Mutating a minibinder against Aeromicrobium phosphoglycerate mutase

Target, phosphoglycerate mutase from Aeromicrobium: MIGWLRHGESTWNAAGRLQFGDRTPPLTRVGRAQARAAAEALRGAPYRVLLTSPAVRAVQTAEIVSSALGLTPVLDARLVERGRQETVDEVRIRILAVLRAHGDDLLLVTHGDTIAIAVELLTGRPCPVPGNADLISTAPTGLNGGAASLDLPC

Starting minibinder: MFKLIFIKDYGSYIIIYAKKGNEKLYIYGERLEDDLYKFIIFRVKGDKLTVKTVIMTEEELLKEILQ

Predicted complex (target, then binder):
Amino acid sequence: MIGWLRHGESTWNAAGRLQFGDRTPPLTRVGRAQARAAAEALRGAPYRVLLTSPAVRAVQTAEIVSSALGLTPVLDARLVERGRQETVDEVRIRILAVLRAHGDDLLLVTHGDTIAIAVELLTGRPCPVPGNADLISTAPTGLNGGAASLDLPC
Amino acid sequence: MFKLIFIKDYGSYIIIYAKKGNEKLYIYGERLEDDLYKFIIFRVKGDKLTVKTVIMTEEELLKEILQ
Repeated sequence: MIGWLRHGESTWNAAGRLQFGDRTPPLTRVGRAQARAAAEALRGAPYRVLLTSPAVRAVQTAEIVSSALGLTPVLDARLVERGRQETVDEVRIRILAVLRAHGDDLLLVTHGDTIAIAVELLTGRPCPVPGNADLISTAPTGLNGGAASLDLPC
Repeated sequence: MFKLIFIKDYGSYIIIYAKKGNEKLYIYGERLEDDLYKFIIFRVKGDKLTVKTVIMTEEELLKEILQ
């Protein structure tokens, strides 16, 4: 199982600003409440690894959910939001590399466009950008380790 | 053969995208030293994704996939 958690509301989300790889804007009070609600929904879930984008808003979200999971967040720069000039295929490459490196039973705290792109790749269906602190689950990939093969839907 | 779409070098890693008809190569290269990489090659053909890892230079990789 792979879990995709969008960070909680940030100060730039509340202002309607786009956030392209910037690690500066933190969670709002609402964003922290969203992350606490996600932590309760995730309590005792059987994830093995908690990964997070290094963006402050993602790290703060991951720290809030970490105690409910009994996991220490690990930073991975490949989980940043889609950059302004970054194509869908570029995002797919770095996300596939993360899945290859860490395998299954993974909770990834990351960003809206990155989640939508990853979920579409793995399900073969368009994925609307999730709301702040929304959780989407996708099937195990089996990608970690030596040579591997995965059937993509569609 | 495969047509190179892009190479983007980020220092500690490089990404390469190439296509041949309906086949895609999504390549992530972890830099080991200088021009030597551990390349993870994701090959997408139809509804199947395969993955393998090779250690070689960028030049050696490009020669192999563009031949």

All structures and rankings here are computed predictions of the interface, and none has been checked by experiment.

1. The first mutant changed the binder's Leu49 to Phe. In the parent, the running best design, this strand residue lay against target Leu96 and Leu152 and made a backbone hydrogen bond with Leu150. The mutant ranked lower. Phe kept those contacts and added side-chain contact with target Leu143 and Leu150, while the binder's Lys48 lost its salt bridge to target Asp151. The contacts do not clearly explain the drop, though a rigid ring may fit less well among these leucines.

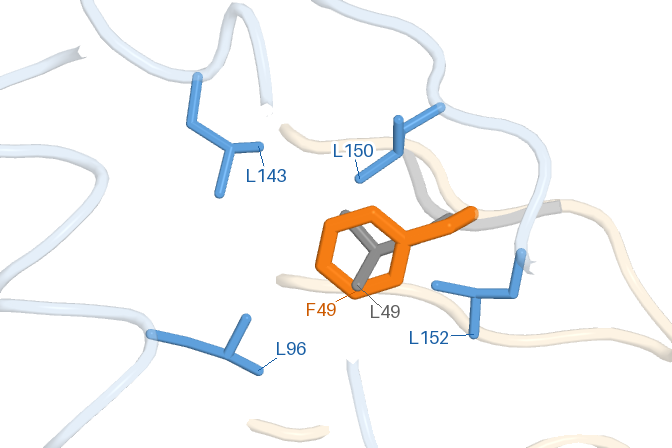
Leu49 to Phe near target Leu96, Leu143, Leu150 and Leu152, with the old side chain gray, the new one orange and target residues blue. These views use one predicted model apiece and draw its polar contacts as dashes; some don't hold up in repeat predictions, and the text doesn't count them.

2. Next came Asp47 to Met, at a binder loop residue whose backbone was hydrogen-bonded to that of target Leu152. The ranking was essentially unchanged, and the parent was kept. Met preserved the bond, which needs no particular side chain, and reached target Cys154. The binder's Lys48 salt bridge disappeared again, suggesting that it mattered little.

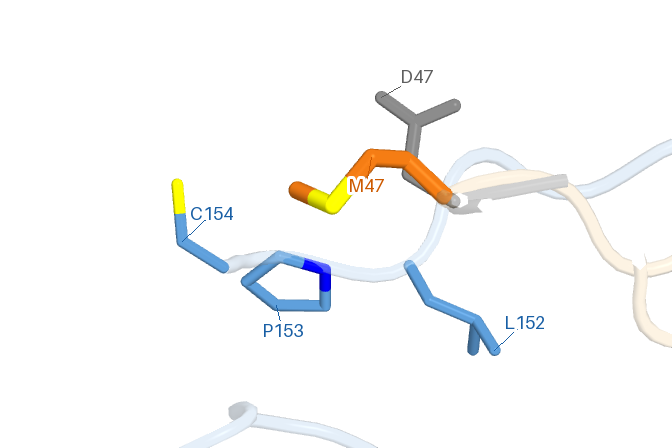
Asp47 to Met beside target Leu152, Pro153 and Cys154.

3. The binder's Phe42, a strand residue resting on Leu96, Ala97 and Arg100 of the target's helix, was changed to Leu. This mutant ranked far lower. It could not be placed reliably on the target, so its contacts are unknown. Leu is also hydrophobic, but probably could not cover the patch as the broad, flat ring had.

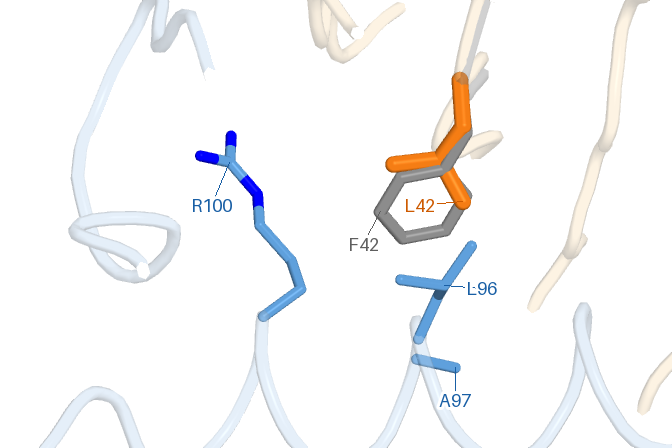
Phe42 to Leu, with target Leu96, Ala97 and Arg100.

4. Leu49 to His altered the binder side chain lying against target Leu96 and Leu152. The modelled interaction got much weaker. His touched target Leu150 and hydrogen-bonded to the backbone of Leu150 and Leu152, but the hydrophobic contacts with Leu96 and Leu152 were gone. The binder also lost the Asp47 backbone bond and the Lys48 salt bridge. New polar bonds were apparently a poor exchange for nonpolar packing.

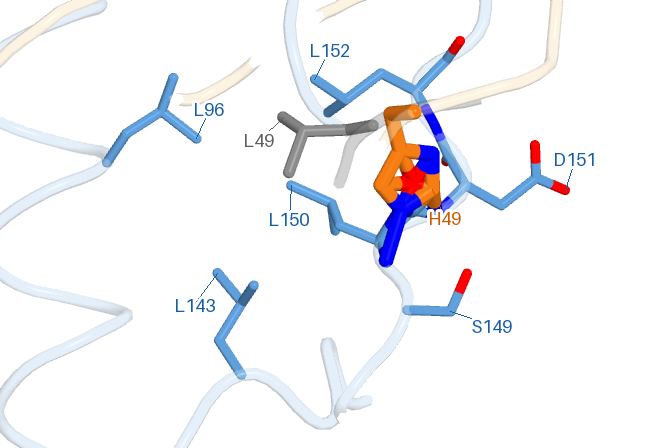
Leu49 to His among target Leu96, Leu143 and Ser149 through Leu152.

5. Phe42 to Val replaced the binder ring that covered target Leu96, Ala97 and Arg100. The ranking fell steeply. No dependable binding arrangement emerged, and the short, branched Val presumably left even more of the helix uncovered than Leu had.

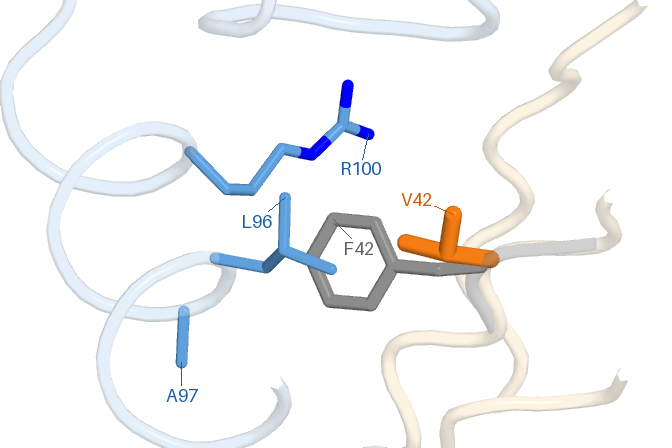
Phe42 to Val, overlaid on the parent's pose, with target Leu96, Ala97 and Arg100.

6. Leu49 to Gly removed the binder side chain that met target Leu96 and Leu152. The mutant ranked far below the parent. Only the backbone bond to target Leu150 survived at this position. Elsewhere, the binder's Phe42 reached target Leu143, and its Tyr26 no longer lay against Arg92. Gly probably left a hydrophobic gap, and its flexibility may also have loosened the strand.

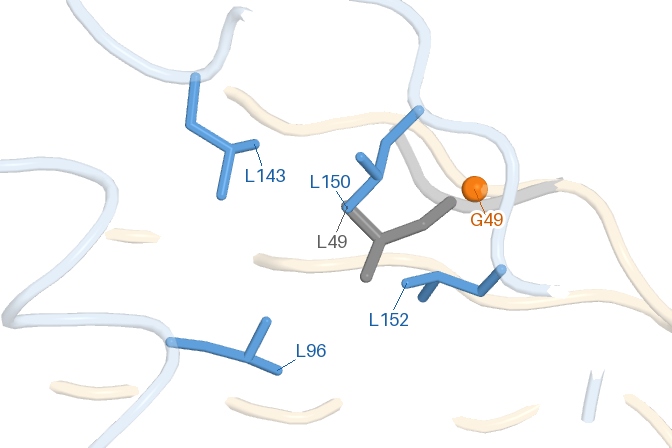
Leu49 to Gly near target Leu96, Leu143, Leu150 and Leu152.

7. The binder's Tyr28 extended from its strand across target Arg78, Ile93 and Ala97, and this mutant changed Tyr28 to Val. The modelled interaction got weaker. Val only grazed Ile93 and Ala97, apparently too short to span the same surface. The binder's Lys24 gained a salt bridge to target Asp89, but its Tyr26 lost a hydrogen bond to Arg92 and its Ile15 lost contact with Glu90.

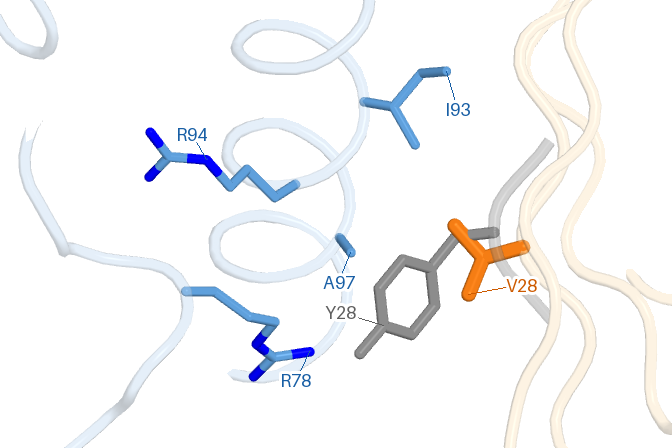
Tyr28 to Val facing target Arg78, Ile93, Arg94 and Ala97.

8. Leu49 to Val shortened the binder side chain in contact with target Leu96 and Leu152. It ranked lower. Val made no consistent contact with the target, so being hydrophobic was evidently not enough without the reach of Leu. Both nonpolar side chains tried here, Phe and Val, nevertheless cost less than His or Gly.

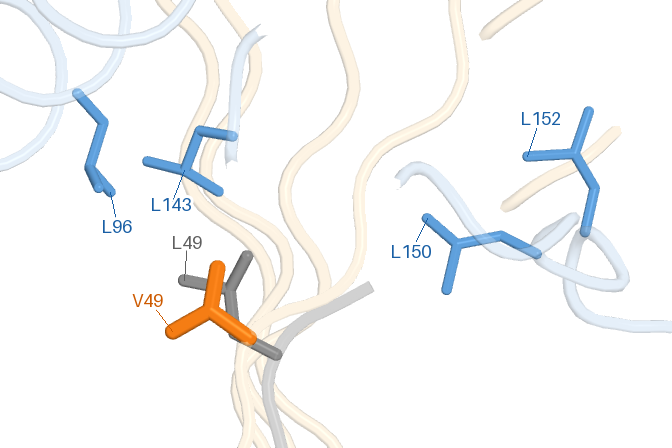
Leu49 to Val, with target Leu96, Leu143, Leu150 and Leu152.

9. Tyr26 to Phe removed a hydroxyl group from a binder strand residue that hydrogen-bonded to target Asp89 and Arg92 and lay against both of them and Ile93. A large drop in rank followed. Phe touched only target Ile93 and Leu96, while the binder's Phe6 lost contact with Ile93 and its Ile15 with Glu90. The hydroxyl, able both to donate and to accept hydrogen bonds, probably anchored this part of the binder to the charged pair.

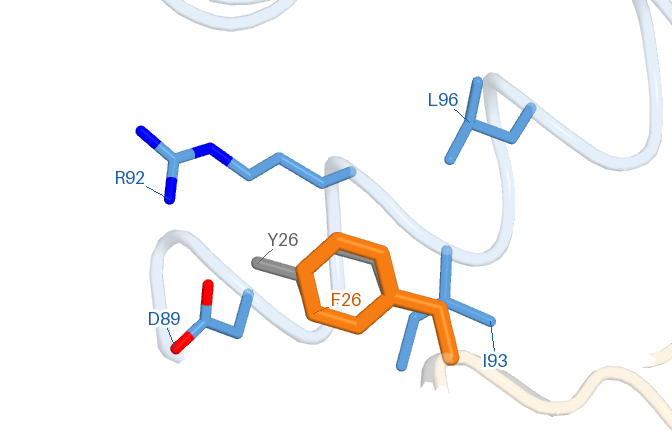
Tyr26 to Phe beside target Asp89, Arg92, Ile93 and Leu96.

10. The binder's Val51 sat against target Arg100 and Ala148, pairing with the backbone of Ala148. With Val51 changed to Ile, the modelled interaction got weaker. Ile kept the backbone bond and the Arg100 contact but leaned on Leu143 instead of Ala148. The binder's Tyr28 gained a hydrogen bond to target Arg78, whereas its Thr53 lost one to Arg100. The extra bulk may have disturbed the fit around Arg100.

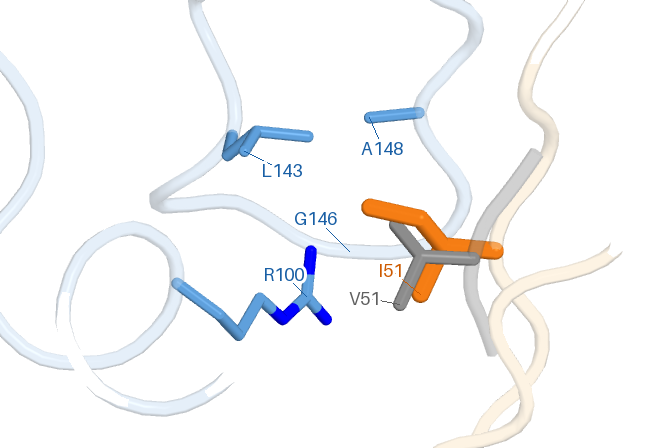
Val51 to Ile among target Arg100, Leu143, Gly146 and Ala148.

11. Phe42 to Arg put a positive charge where the binder's ring had met target Leu96, Ala97 and Arg100. The mutant ranked much lower. Its placement on the target was uncertain. Repulsion from Arg100 may have contributed, but neutral replacements had also done badly, making the loss of the ring the simpler explanation.

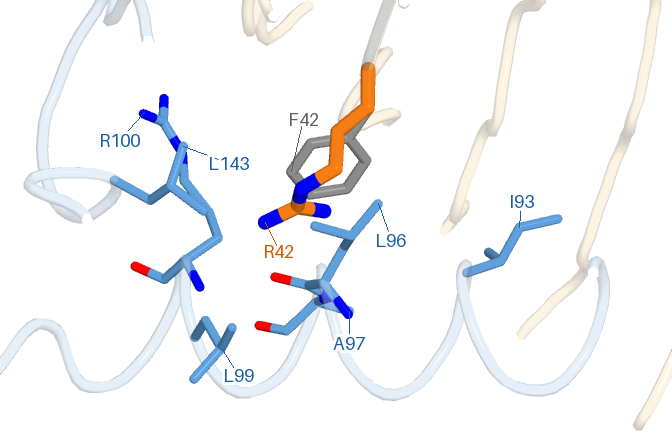
Phe42 to Arg, overlaid on the parent's pose, with target Ile93, Leu96, Ala97, Leu99, Arg100 and Leu143.

12. Phe42 to Gln offered the same target residues, Leu96, Ala97 and Arg100, a neutral polar side chain from the binder. This too ranked far lower, and again no trustworthy complex was predicted. Aliphatic, charged and polar substitutes had all fared alike, which suggested that the patch needed a large, flat hydrophobic partner.

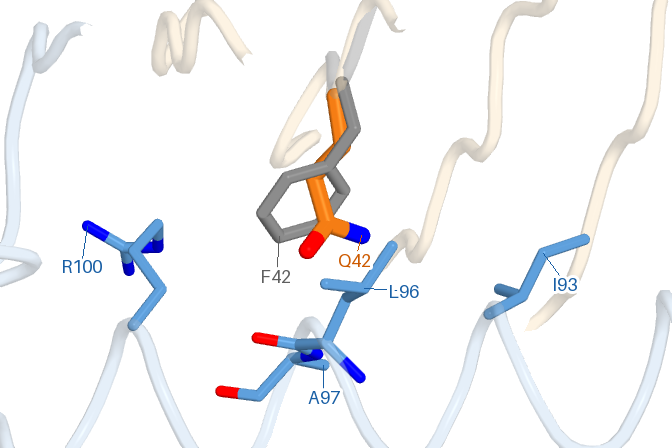
Phe42 to Gln near target Ile93, Leu96, Ala97 and Arg100.

13. The binder's Ile40, on the same strand as Phe42, rested against target Arg100. Changing Ile40 to Leu left the ranking about level, so the parent stayed. Leu held the Arg100 contact and also touched Ala97. Either isomer seemed able to cover the nonpolar stem of the arginine.

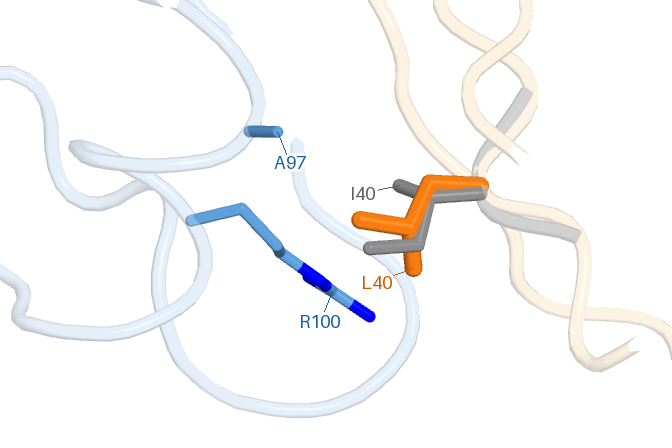
Ile40 to Leu beside target Ala97 and Arg100.

14. Tyr28 to Leu exchanged the binder ring spanning target Arg78, Ile93 and Ala97 for an aliphatic side chain. The modelled interaction became much weaker. Leu merely brushed Ala97, and the binder's Ile15 lost contact with target Glu90. As with Val, the ring's coverage was probably missed, although the contacts do not show why the longer Leu fared worse than Val.

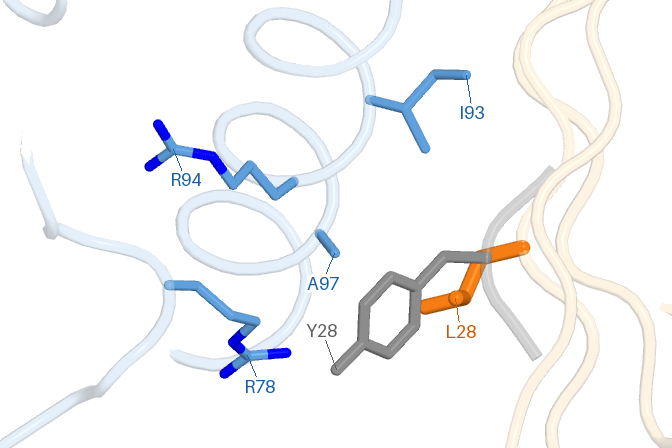
Tyr28 to Leu facing target Arg78, Ile93, Arg94 and Ala97.

15. The binder's Thr53, on the strand that paired with the target, made a hydrogen bond to target Arg100. The mutant carrying Thr53 to Asp ranked higher and became the new parent. Asp formed a salt bridge with Arg100. Its negative charge probably suited the arginine's positive tip better than a neutral hydroxyl, complementing the binder's Ile40, Phe42 and Val51 around the same residue.

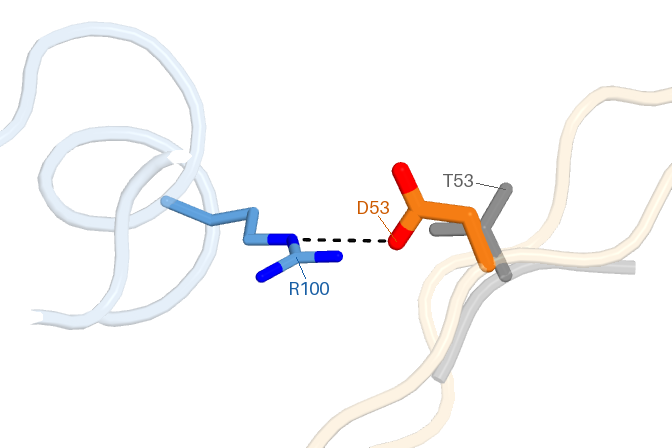
Thr53 to Asp next to target Arg100.

16. On the Asp53 parent, Ile15 to Ala trimmed a binder strand residue that touched target Glu90 and Ile93. The modelled interaction got stronger, and this mutation was carried forward too. Ala kept the Ile93 contact and gave up Glu90, while the binder's Phe6 gained contact with target Asp89. Removing hydrophobic bulk beside a charged glutamate may have let the neighboring residues settle more closely onto the helix.

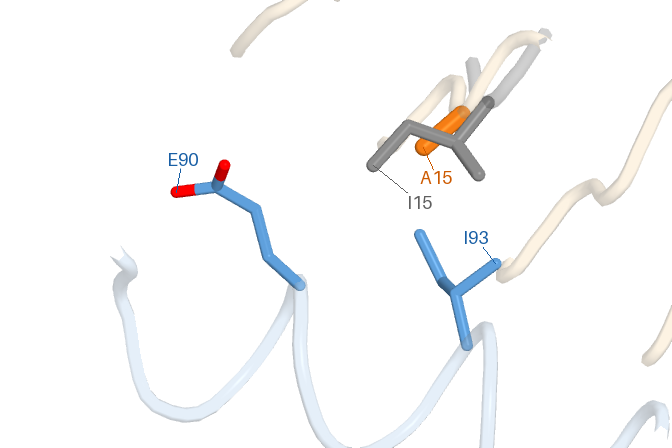
Ile15 to Ala near target Glu90 and Ile93.

17. In the parent with Ala15 and Asp53, the binder's strand residue Lys48 made only glancing contact with target Ser149, Leu150 and Asp151. Lys48 to Arg ranked about the same and was not kept. Arg made a hydrogen bond to Ser149 and a salt bridge to Asp151. Such bonds may be worth little where water competes for them, consistent with the earlier sign that a bridge here was dispensable.

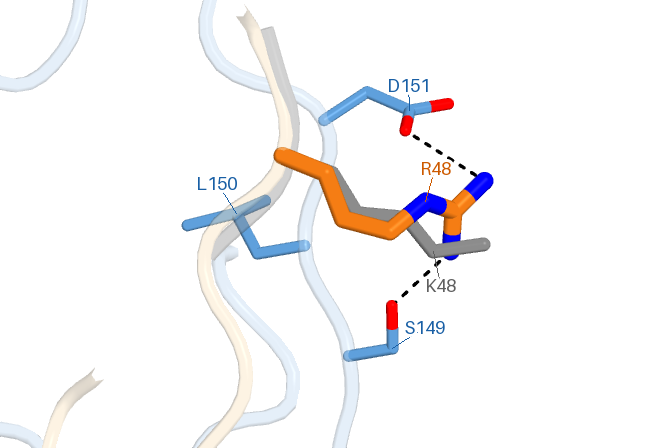
Lys48 to Arg alongside target Ser149, Leu150 and Asp151.

The best design overall combined Thr53 to Asp with Ile15 to Ala. It ranked far higher than the starting minibinder, and its interface was predicted with confidence.

Final minibinder: MFKLIFIKDYGSYIAIYAKKGNEKLYIYGERLEDDLYKFIIFRVKGDKLTVKDVIMTEEELLKEILQ

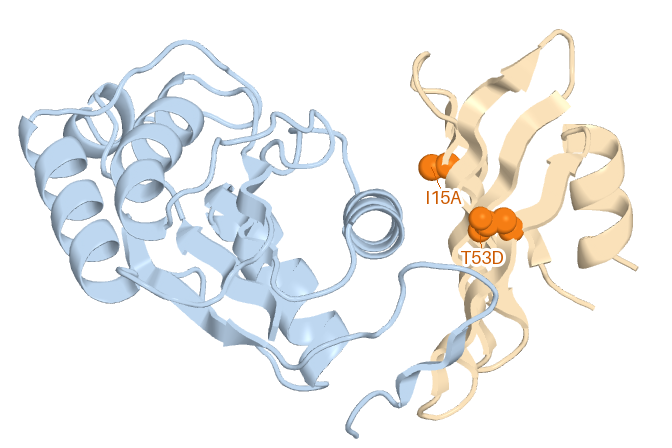
The whole final complex, with the target pale blue, the binder pale orange and the side chains that differ from the start as orange spheres.

For this target, the predictions favor a binder sheet that covers the helix from Asp89 to Arg100 and pairs backbone to backbone with target Ala148, Leu150 and Leu152. Aromatic binder residues carry the helix contact: Phe42 over Leu96, Ala97 and Arg100, Tyr28 across Arg78, Ile93 and Ala97, and Tyr26 with its hydroxyl at Asp89 and Arg92. On the pairing strand, the binder's Leu49 and Val51 appear to supply hydrophobic side chains of well-matched size. The predictions also favor an acidic residue at binder position 53, opposite target Arg100, and a small one at position 15, near Glu90 and Ile93.

They disfavor replacing the rings at binder positions 28 and 42 with nonaromatic side chains, removing the hydroxyl at 26, enlarging 51, or making 49 smaller, bulkier or polar. Binder positions 40, 47 and 48 tolerated the substitutions tried, but their added contacts brought no predicted gain in binding.